Mutating a nanobody against a bacterial transcriptional regulator

Our target is a bacterial transcriptional regulator: MADKKIVDEIHKIANRRGNGQLRREIWADQYGVVTRYNLAYINHRLSQGDNGRVIGYDNAHGFHHRHYLGGIEAVDFISFEQIEDCFQKDWTSLRRN

Our starting nanobody, numbered sequentially along its chain, is: AVQLQASGGGFVQPGGSLRLSCAASGFTLRRDIVGWFRQAPGKEREFVSSIIVRPGITNYADSVKGRFTISRDNSKNTVYLQMNSLRAEDTATYYCAKIEGIGLGGERFYWGQGTQVTVSS

Predicted structure:
């Protein structure tokens, strides 16, 4: 049974909130378990590389990883809820500067 | 410790109804996925239904769709399976489980004790 993309969203961030856009792509299995995800904050003012991705979380290529200002690091997976919380914290922290 | 307890099984005639309960203890159900599974003698355990507790998104196996309804009561930290129009082939031990993704595909299940449902004339 193939996983199904259940979320595919783009949200533009107003200039006064720091500009840029958020991308959320989420796939789930028959039980509703998230199997694949791509969460990204894109802001070309803040990042010249990685197609403007300033912050990202995804599990492509067989591991969970975080994109931060052009760097990549593996992250420990606890739950998708925690991944979403980390993503929210990361991008909102940058917009206040 | 995560603990789930299934209850509400019994004997019922074909066409009858039962409501199963899955009570959680040791944790509070939030965005958890809770599933019902069943196992008849000599068969593998099979999926019946699941709910993402918040916001309450549900899934059903084709064999029970339209007859069974999964629901939740957050104040009682409990998930229910309402089983209507029961048939002999629904006879099984029913288990509830917390379902977690393990991060790179696949699932981890935390099983409760089962409850017997027997549908017979």
């Amino acid at each position: 049974m193939a996983d199904k993309k259940i979320v595919d969203e783009i949200h533009k961030i107003a200039n006064r909130r720091g500009n840029g856009q958020l991308r959320r792509e989420i796939w789930a299995d028959q039980y509703g378990v998230v199997t694949r995800y791509n969460l990204a904050y894109i802001n070309h003012r803040l990042s010249q590389g990685d197609n403007g991705r300033v912050i990202g979380y995804d599990n492509a290529h067989g591991f969970h990883h975080r994109h931060y200002l052009g760097g990549i690091e593996a992250v420990d997976f606890i739950s998708f809820e925690q991944i979403e919380d980390c993503f929210q914290k990361d991008w909102t922290s940058l917009r206040r500067n | 410790a995560v603990q789930l307890q299934a209850s509400g099984g019994g004997f019922v005639q074909p066409g009858g109804s039962l409501r199963l309960s899955c009570a959680a203890s040791g944790f509070t159900l939030r965005r958890d996925i809770v599933g019902w599974f069943r196992q008849a003698p000599g068969k593998e355990r099979e999926f019946v239904s699941s709910i993402i507790v918040r916001p309450g998104i549900t899934n059903y196996a084709d064999s029970v769709k339209g007859r069974f309804t999964i629901s939740r009561d957050n104040s009682k930290n409990t998930v229910y399976l309402q089983m209507n129009s029961l048939r002999a082939e629904d006879t099984a031990t029913y288990y509830c489980a917390k379902i977690e993704g393990i991060g790179l595909g696949g699932e981890r299940f935390y099983w409760g004790q089962g409850t017997q449902v027997t549908v017979s004339s």

Every structure and outcome here is a computed prediction, with no experiment to confirm it.

1. We begin with glutamine in place of the binder's Ile33, which rests against target Gly32 and Val33, and alanine in place of Gly103, which has no steady partner. Introduced into the binder, these mutations give a predicted affinity that is severely compromised, so the starting sequence remains our working design. No reliable binding position emerges. Losing a hydrophobic contact may be the cause, though we cannot separate the two changes.

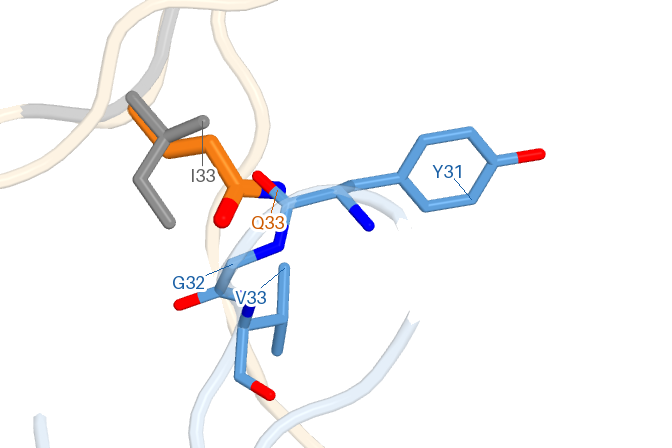
Glutamine in place of Ile33, laid onto the earlier pose near target Tyr31, Gly32 and Val33, with the old side chain gray, the new one orange and the target's residues blue. In every panel, a dashed line is a polar contact in that particular model; the text goes by what most predictions agree on, which may be fewer bonds.

2. Next comes tyrosine in place of Ser50, which hydrogen-bonds to the backbone of target Tyr31, and tryptophan in place of Ile99, which touches target Tyr31 and Val33. For binding, the pair is predicted to be very harmful. The binder cannot be placed with confidence, perhaps because two large rings crowd the space around Tyr31.

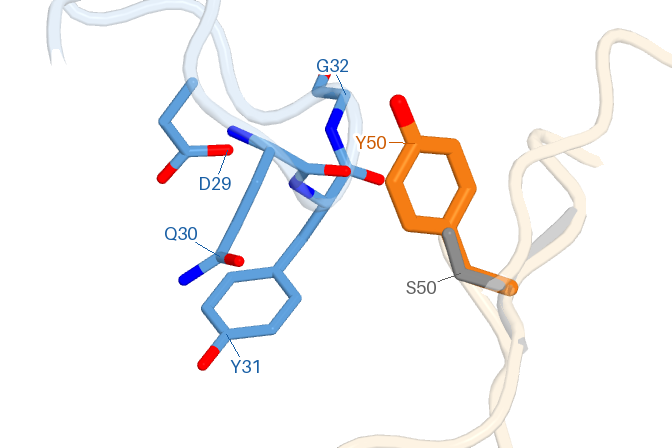
Tyrosine in place of Ser50, laid onto the earlier pose beside target Asp29 through Gly32.

3. Now we put leucine in place of Ile33, again beside target Gly32 and Val33, and isoleucine in place of Leu104, which makes no consistent contact. With these applied, binding is expected to be greatly reduced. The pose is uncertain. Both swaps preserve size and hydrophobicity, so side-chain branching may matter.

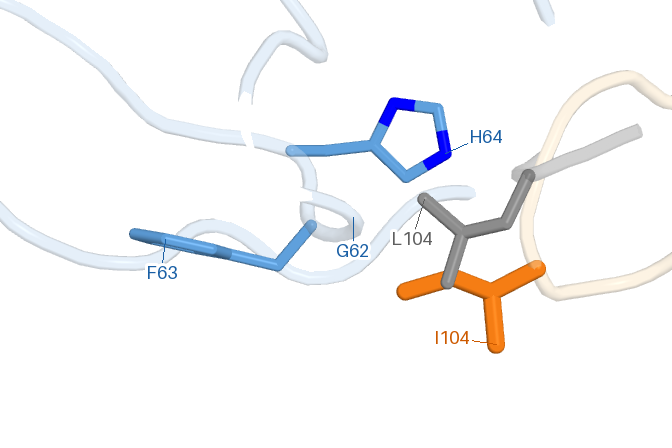
Isoleucine in place of Leu104, with target Gly62, Phe63 and His64.

4. This round has arginine in place of Ser50, the partner of target Tyr31's backbone, and glutamate in place of Asn59, which grazes target Gln30 through Gly32. Relative to the working design, they make the modelled interaction far weaker. There is no dependable pose to inspect, but a long arginine plausibly cannot reproduce serine's close-range hydrogen bond.

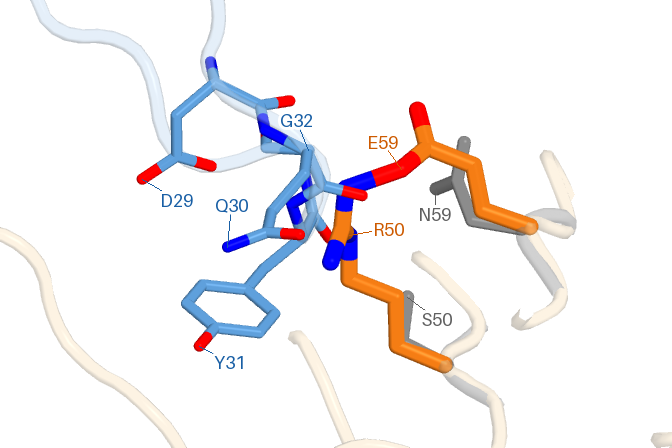
Arginine in place of Ser50 and glutamate in place of Asn59, laid onto the earlier pose beside target Asp29 through Gly32.

5. Consider tryptophan in place of Arg31, which forms a salt bridge with target Glu81, and arginine in place of Glu107, which touches target Tyr31 and Val33 and sits near the similarly charged Asp29. With both present, predicted binding is stronger, and this becomes the working design. Trp31 lies against target Ile26, Val34, Phe80 and Glu81, hydrogen-bonding to Glu84 and, through its backbone, to Glu81. Arg107 keeps the old packing and forms a salt bridge with Asp29, although binder Ile99 loses target Val33. Covering a hydrophobic patch and turning repulsion into attraction could both contribute.

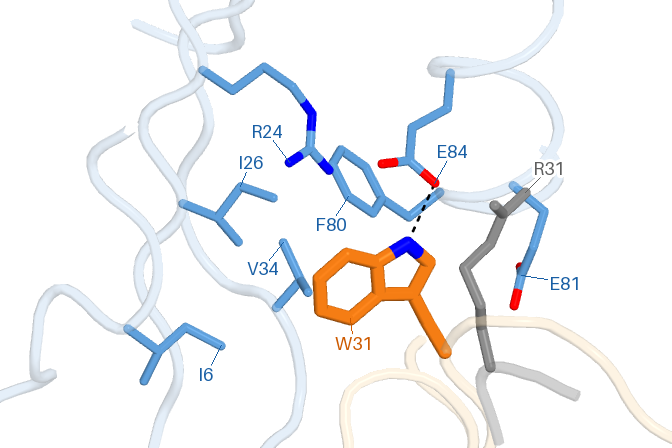
Tryptophan in place of Arg31, with the old binder laid onto the new pose, near target Ile26, Val34, Phe80, Glu81 and Glu84.

6. We then try glutamate in place of Arg30, which holds target Glu81 and forms a salt bridge with Glu84, and tryptophan in place of Phe109, which touches target Tyr31. On evaluation, this binder is predicted to bind far more weakly. It finds no convincing pose. A negative charge probably suits those glutamates poorly, and the larger ring may also interfere.

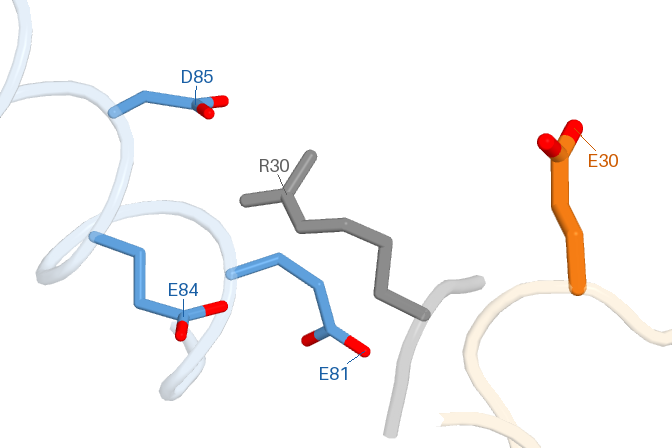
Glutamate in place of Arg30, laid onto the earlier pose beside target Glu81, Glu84 and Asp85.

7. Here we have leucine in place of Ile33, against target Gly32 and Val33, and methionine in place of Ser50, bonded to target Tyr31's backbone. Introduced together, they give a computed affinity that is badly compromised. The placement is unreliable. Methionine lacks serine's hydroxyl, and leucine branches farther from the backbone than isoleucine, so either could disturb the fit to this target loop.

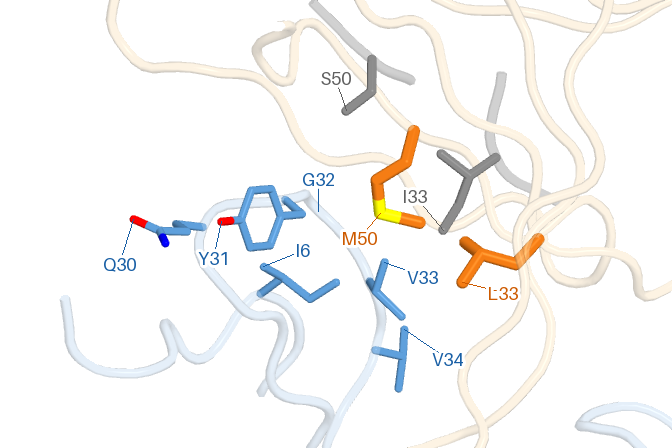
Leucine in place of Ile33 and methionine in place of Ser50, with target Ile6 and Gln30 through Val34.

8. Take isoleucine in place of Gly103, which now brushes target His64 and Phe77, and histidine in place of Arg107, which engages target Asp29, Tyr31 and Val33. For predicted binding, this is harmful. His107 keeps Tyr31 but loses Val33 and offers Asp29 only a hydrogen bond, consistent with a mostly uncharged side chain being a poorer partner. Ile103 finds no lasting contact, and binder Leu104 loses its packing against target Gly62 and His64.

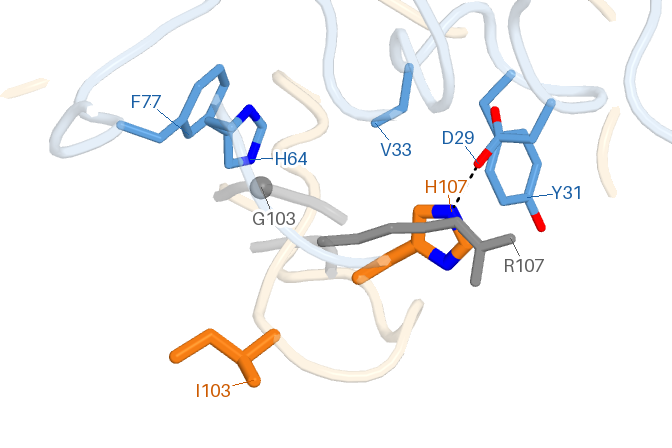
Histidine in place of Arg107 and isoleucine in place of Gly103, with target Asp29, Tyr31, Val33, His64 and Phe77.

9. This round puts serine in place of Trp31, which covers the patch around target Phe80, and tyrosine in place of Asn59, which skims target Gln30 through Gly32. It adds isoleucine in place of Leu104, against target Gly62 and His64, and lysine in place of Gly105, just reaching target Thr35. With all four applied, binding is predicted to be reduced. Ser31 holds only Glu81, Lys105 has no steady partner, and binder Ile33 loses target Gly32. Meanwhile Tyr59 meets target Tyr31 and Gly32, Ile104 adds target Asn59 and Phe63, and binder Gly103's backbone bonds to His64. Losing the tryptophan may outweigh those gains.

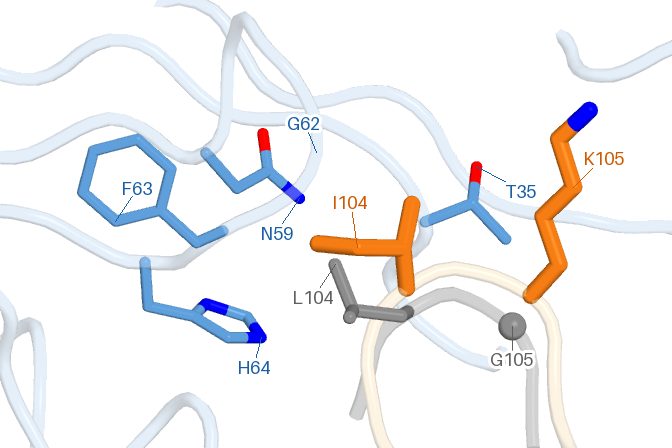
Isoleucine in place of Leu104 and lysine in place of Gly105, with target Thr35, Asn59 and Gly62 through His64.

10. Next is glycine in place of Leu29, which leans on target Glu81, and phenylalanine in place of Gly103, lightly touching target His64 and Phe77. Relative to the working design, they make the predicted interaction stronger, and we carry both forward. Gly29 only grazes Glu81 and Phe103 only grazes Phe77, so the contacts do not explain the gain.

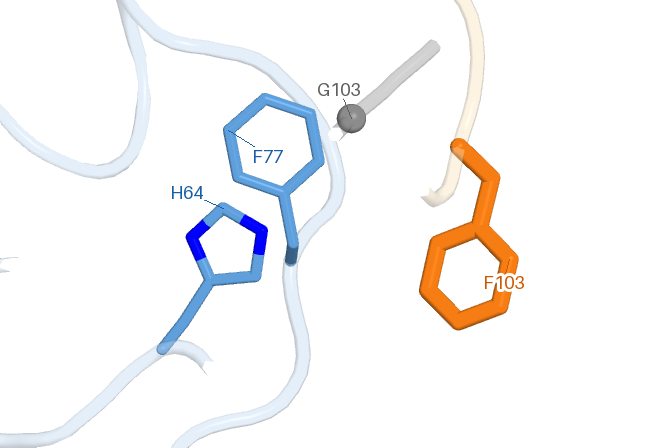
Phenylalanine in place of Gly103, with target His64 and Phe77.

11. We try tyrosine in place of Gly29, at the edge of target Glu81, and glutamine in place of Asn59, now against target Gln30. With them come isoleucine in place of Ser50 and valine in place of Phe109, both partners of target Tyr31. With these present, modelled binding is far weaker than for the working design. No trustworthy pose results. Ser50 has again given way to something larger, which makes it a suspect, though it has never changed alone.

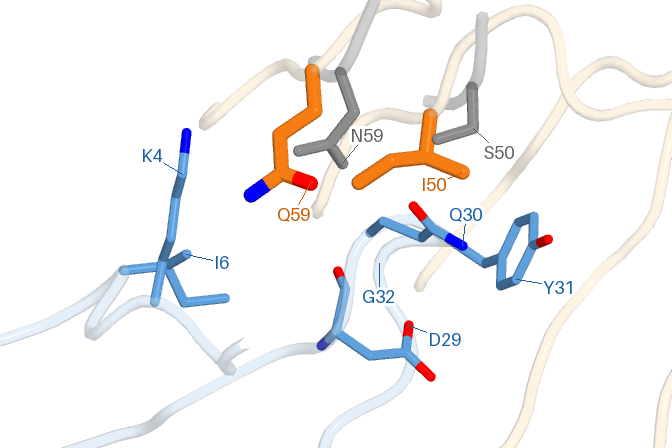
Glutamine in place of Asn59 and isoleucine in place of Ser50, with target Lys4, Ile6 and Asp29 through Gly32.

12. Now consider isoleucine in place of Gly101, which just reaches target Val33, and aspartate in place of Phe109, against target Tyr31. Once evaluated, this binder is expected to bind more weakly. Ile101 settles against Val33, but Asp109 has no steady contact, and binder Arg107 loses its salt bridge to target Asp29. Those losses probably cost more than the new packing returns.

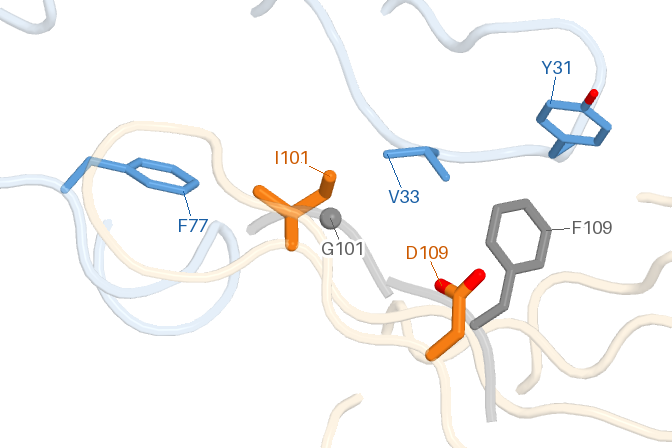
Isoleucine in place of Gly101 and aspartate in place of Phe109, with target Tyr31, Val33 and Phe77.

13. Here arginine goes in place of Trp31, on the target's hydrophobic patch, and methionine in place of binder Val34, which has no regular contact. We also have phenylalanine in place of Gly29 and glycine in place of Phe103, which brush target Glu81 and Phe77 respectively. Introduced into the binder, the four give a compromised predicted affinity. Arg31 touches Glu81 and pairs with target Glu84 but leaves the patch, and binder Arg30 lets go of Glu81. The other new residues make little or no contact, so the losses around position 31 seem the likeliest cause.

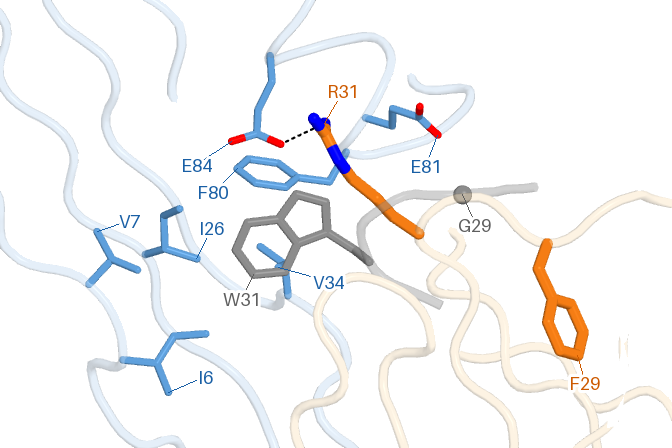
Arginine in place of Trp31 and phenylalanine in place of Gly29, near target Ile26, Val34, Phe80, Glu81 and Glu84.

14. This round has valine in place of Ile33, against target Gly32 and Val33, and lysine in place of Arg107, the partner of target Asp29, Tyr31 and Val33. It adds arginine in place of Pro55, which has no steady contact, and alanine in place of Gly101, which skims target Val33. For binding, the set is predicted to be beneficial, and it becomes the working design. Binder Val33 and Lys107 preserve the old contacts, salt bridge included. Ala101 meets target Phe77, while binder Ser50 gains packing against Tyr31 and Ile99 regains target Val33. A snugger fit may be the reason, even though Arg55 lands near the target's positive Arg24.

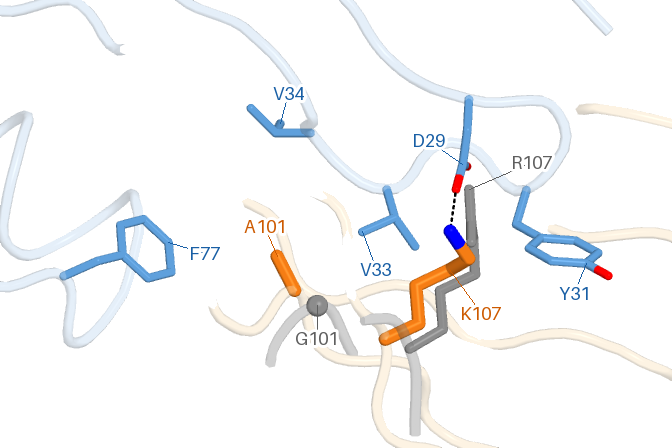
Lysine in place of Arg107 and alanine in place of Gly101, with target Asp29, Tyr31, Val33, Val34 and Phe77.

15. Take tyrosine in place of Ile52, which rests on target Gly32, and methionine in place of Glu100, which grazes target Val33. With both applied, computed binding is sharply reduced. Tyr52 leaves Gly32 for target Phe80, Glu81 and Glu84, and Met100 makes only glancing contacts. Binder Arg54 gains packing against those glutamates, but Arg30, now touching target Gln82, loses its hydrogen bonds to Glu81 and its salt bridge with Glu84. The large ring may displace a more favorable arrangement.

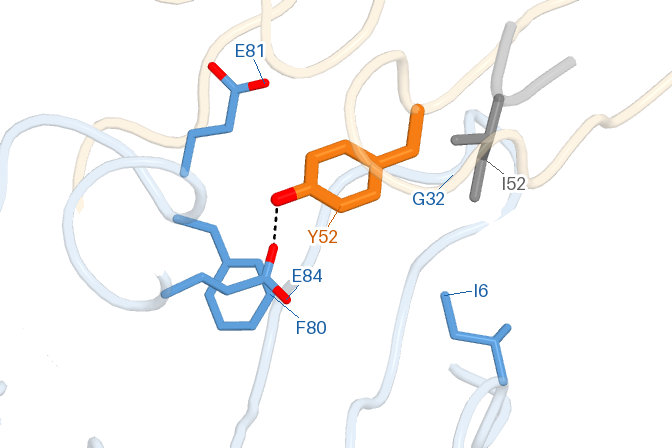
Tyrosine in place of Ile52, with target Ile6, Gly32, Phe80, Glu81 and Glu84.

16. Next we put arginine in place of Asp32, close to the likewise negative target Glu81, and arginine in place of Leu104, which lies along target Gly62, Phe63 and His64. Relative to the working design, they leave the predicted interaction about the same, and neither is kept. Arg32 only brushes Glu81, Arg104 has no steady partner, and binder Arg55 no longer sits near target Arg24. Relieved repulsion may offset lost packing, or neither may matter much.

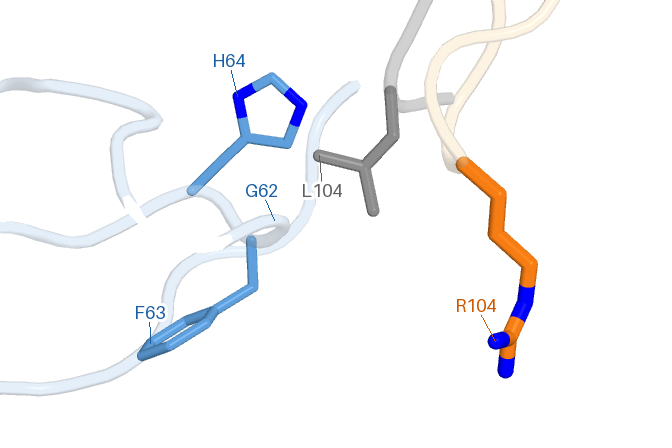
Arginine in place of Leu104, with target Gly62, Phe63 and His64.

17. We try serine in place of Arg30, which holds target Glu81, Glu84 and Asp85, and leucine in place of Trp31, on the hydrophobic patch. Alongside are phenylalanine in place of Ile52, on target Gly32, and serine in place of Leu104, along target Gly62 through His64. With these present, predicted binding is far weaker than for the working design. Ser30 keeps only Glu81, Leu31 scarcely reaches it, Ser104 disengages, and binder Ser50 loses packing against target Tyr31. Phe52 moves onto target Ile6, Val34 and Phe80, and binder Arg54 engages Glu81 and Glu84, apparently without making up for the lost salt bridges and tryptophan.

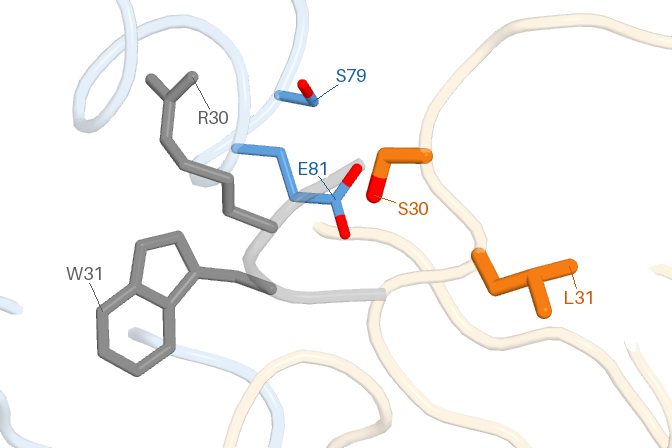
Leucine in place of Trp31 and serine in place of Arg30, with the old binder laid onto the new pose, near target Ser79 and Glu81.

18. Consider tyrosine in place of Asp32, near target Glu81, and phenylalanine in place of Lys107, which pairs with target Asp29 and touches Tyr31 and Val33. On evaluation, this binder is predicted to bind much more weakly. Its position cannot be established. Phenylalanine cannot form the salt bridge, a plausible cause, though the bulk of Tyr32 may also count.

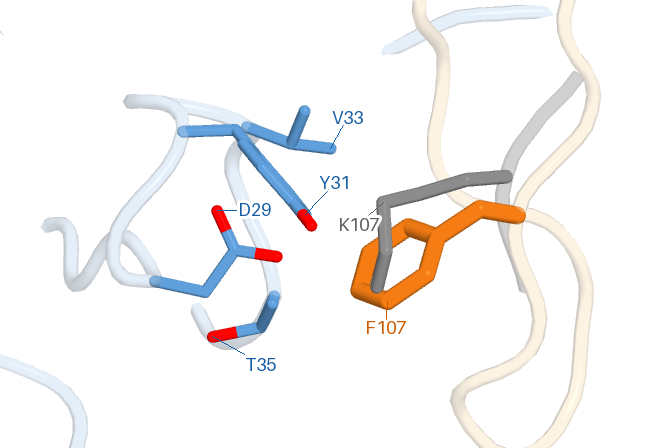
Phenylalanine in place of Lys107, with target Asp29, Tyr31, Val33 and Thr35.

19. Now we have arginine in place of Trp31, which covers target Ile26, Val34 and Phe80 and bonds to Glu81 and Glu84, and glycine in place of Phe103, which grazes target Phe77. Introduced into the binder, they give a lower predicted affinity. Arg31 retains Phe80 and Glu81 and pairs with Glu84, but loses Ile26 and Val34 and approaches the target's positive Arg24. Gly103's backbone bonds to target His64, and binder Val33 shifts from target Gly32 to Tyr31. Arginine probably covers the patch less well, though losing Phe103 may contribute.

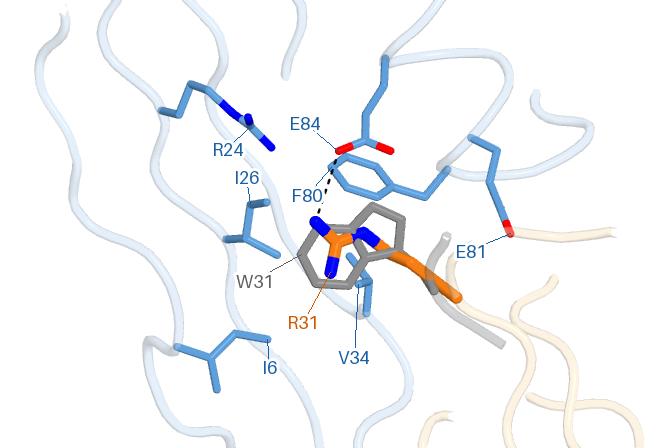
Arginine in place of Trp31, near target Arg24, Ile26, Val34, Phe80, Glu81 and Glu84.

The best design overall comes from round 14, carrying Gly29, Trp31, Val33, Arg55, Ala101, Phe103 and Lys107. It is predicted to bind far better than the start, with moderate confidence in the modelled interface.

Its sequence is: AVQLQASGGGFVQPGGSLRLSCAASGFTGRWDVVGWFRQAPGKEREFVSSIIVRRGITNYADSVKGRFTISRDNSKNTVYLQMNSLRAEDTATYYCAKIEAIFLGGKRFYWGQGTQVTVSS

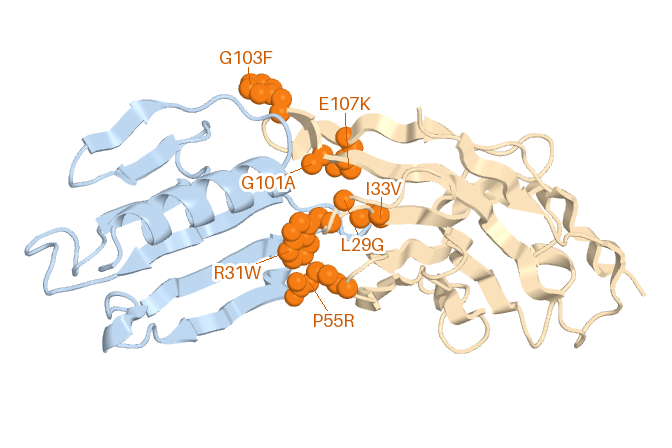
The whole final complex, with the target pale blue, the binder pale orange and the side chains that differ from the start as orange spheres.

So what does this target want? Mutations always came in groups, so each preference is an inference. At the target's acidic helix, the predictions favor arginine at binder position 30, pairing with Glu84 and Asp85, and tryptophan at 31, covering Ile26, Val34 and Phe80 while still offering a hydrogen bond. At the target loop around Tyr31, they favor lysine or arginine at binder position 107 facing Asp29, a small serine at 50, and beta-branched side chains at 33, 52 and 99, with the binder's Phe37 and Phe47 against the tyrosine. Binder Ala101 adds contact with target Phe77, while Leu104 appears more negotiable.

The predictions argue against larger residues at binder position 50, aromatic rings at 52, leucine or glutamine at 33, replacing Trp31 or Phe109, and removing the positive charge at 30 or 107. Where the hold on the helix or the loop is given up, new contacts elsewhere do not restore predicted binding.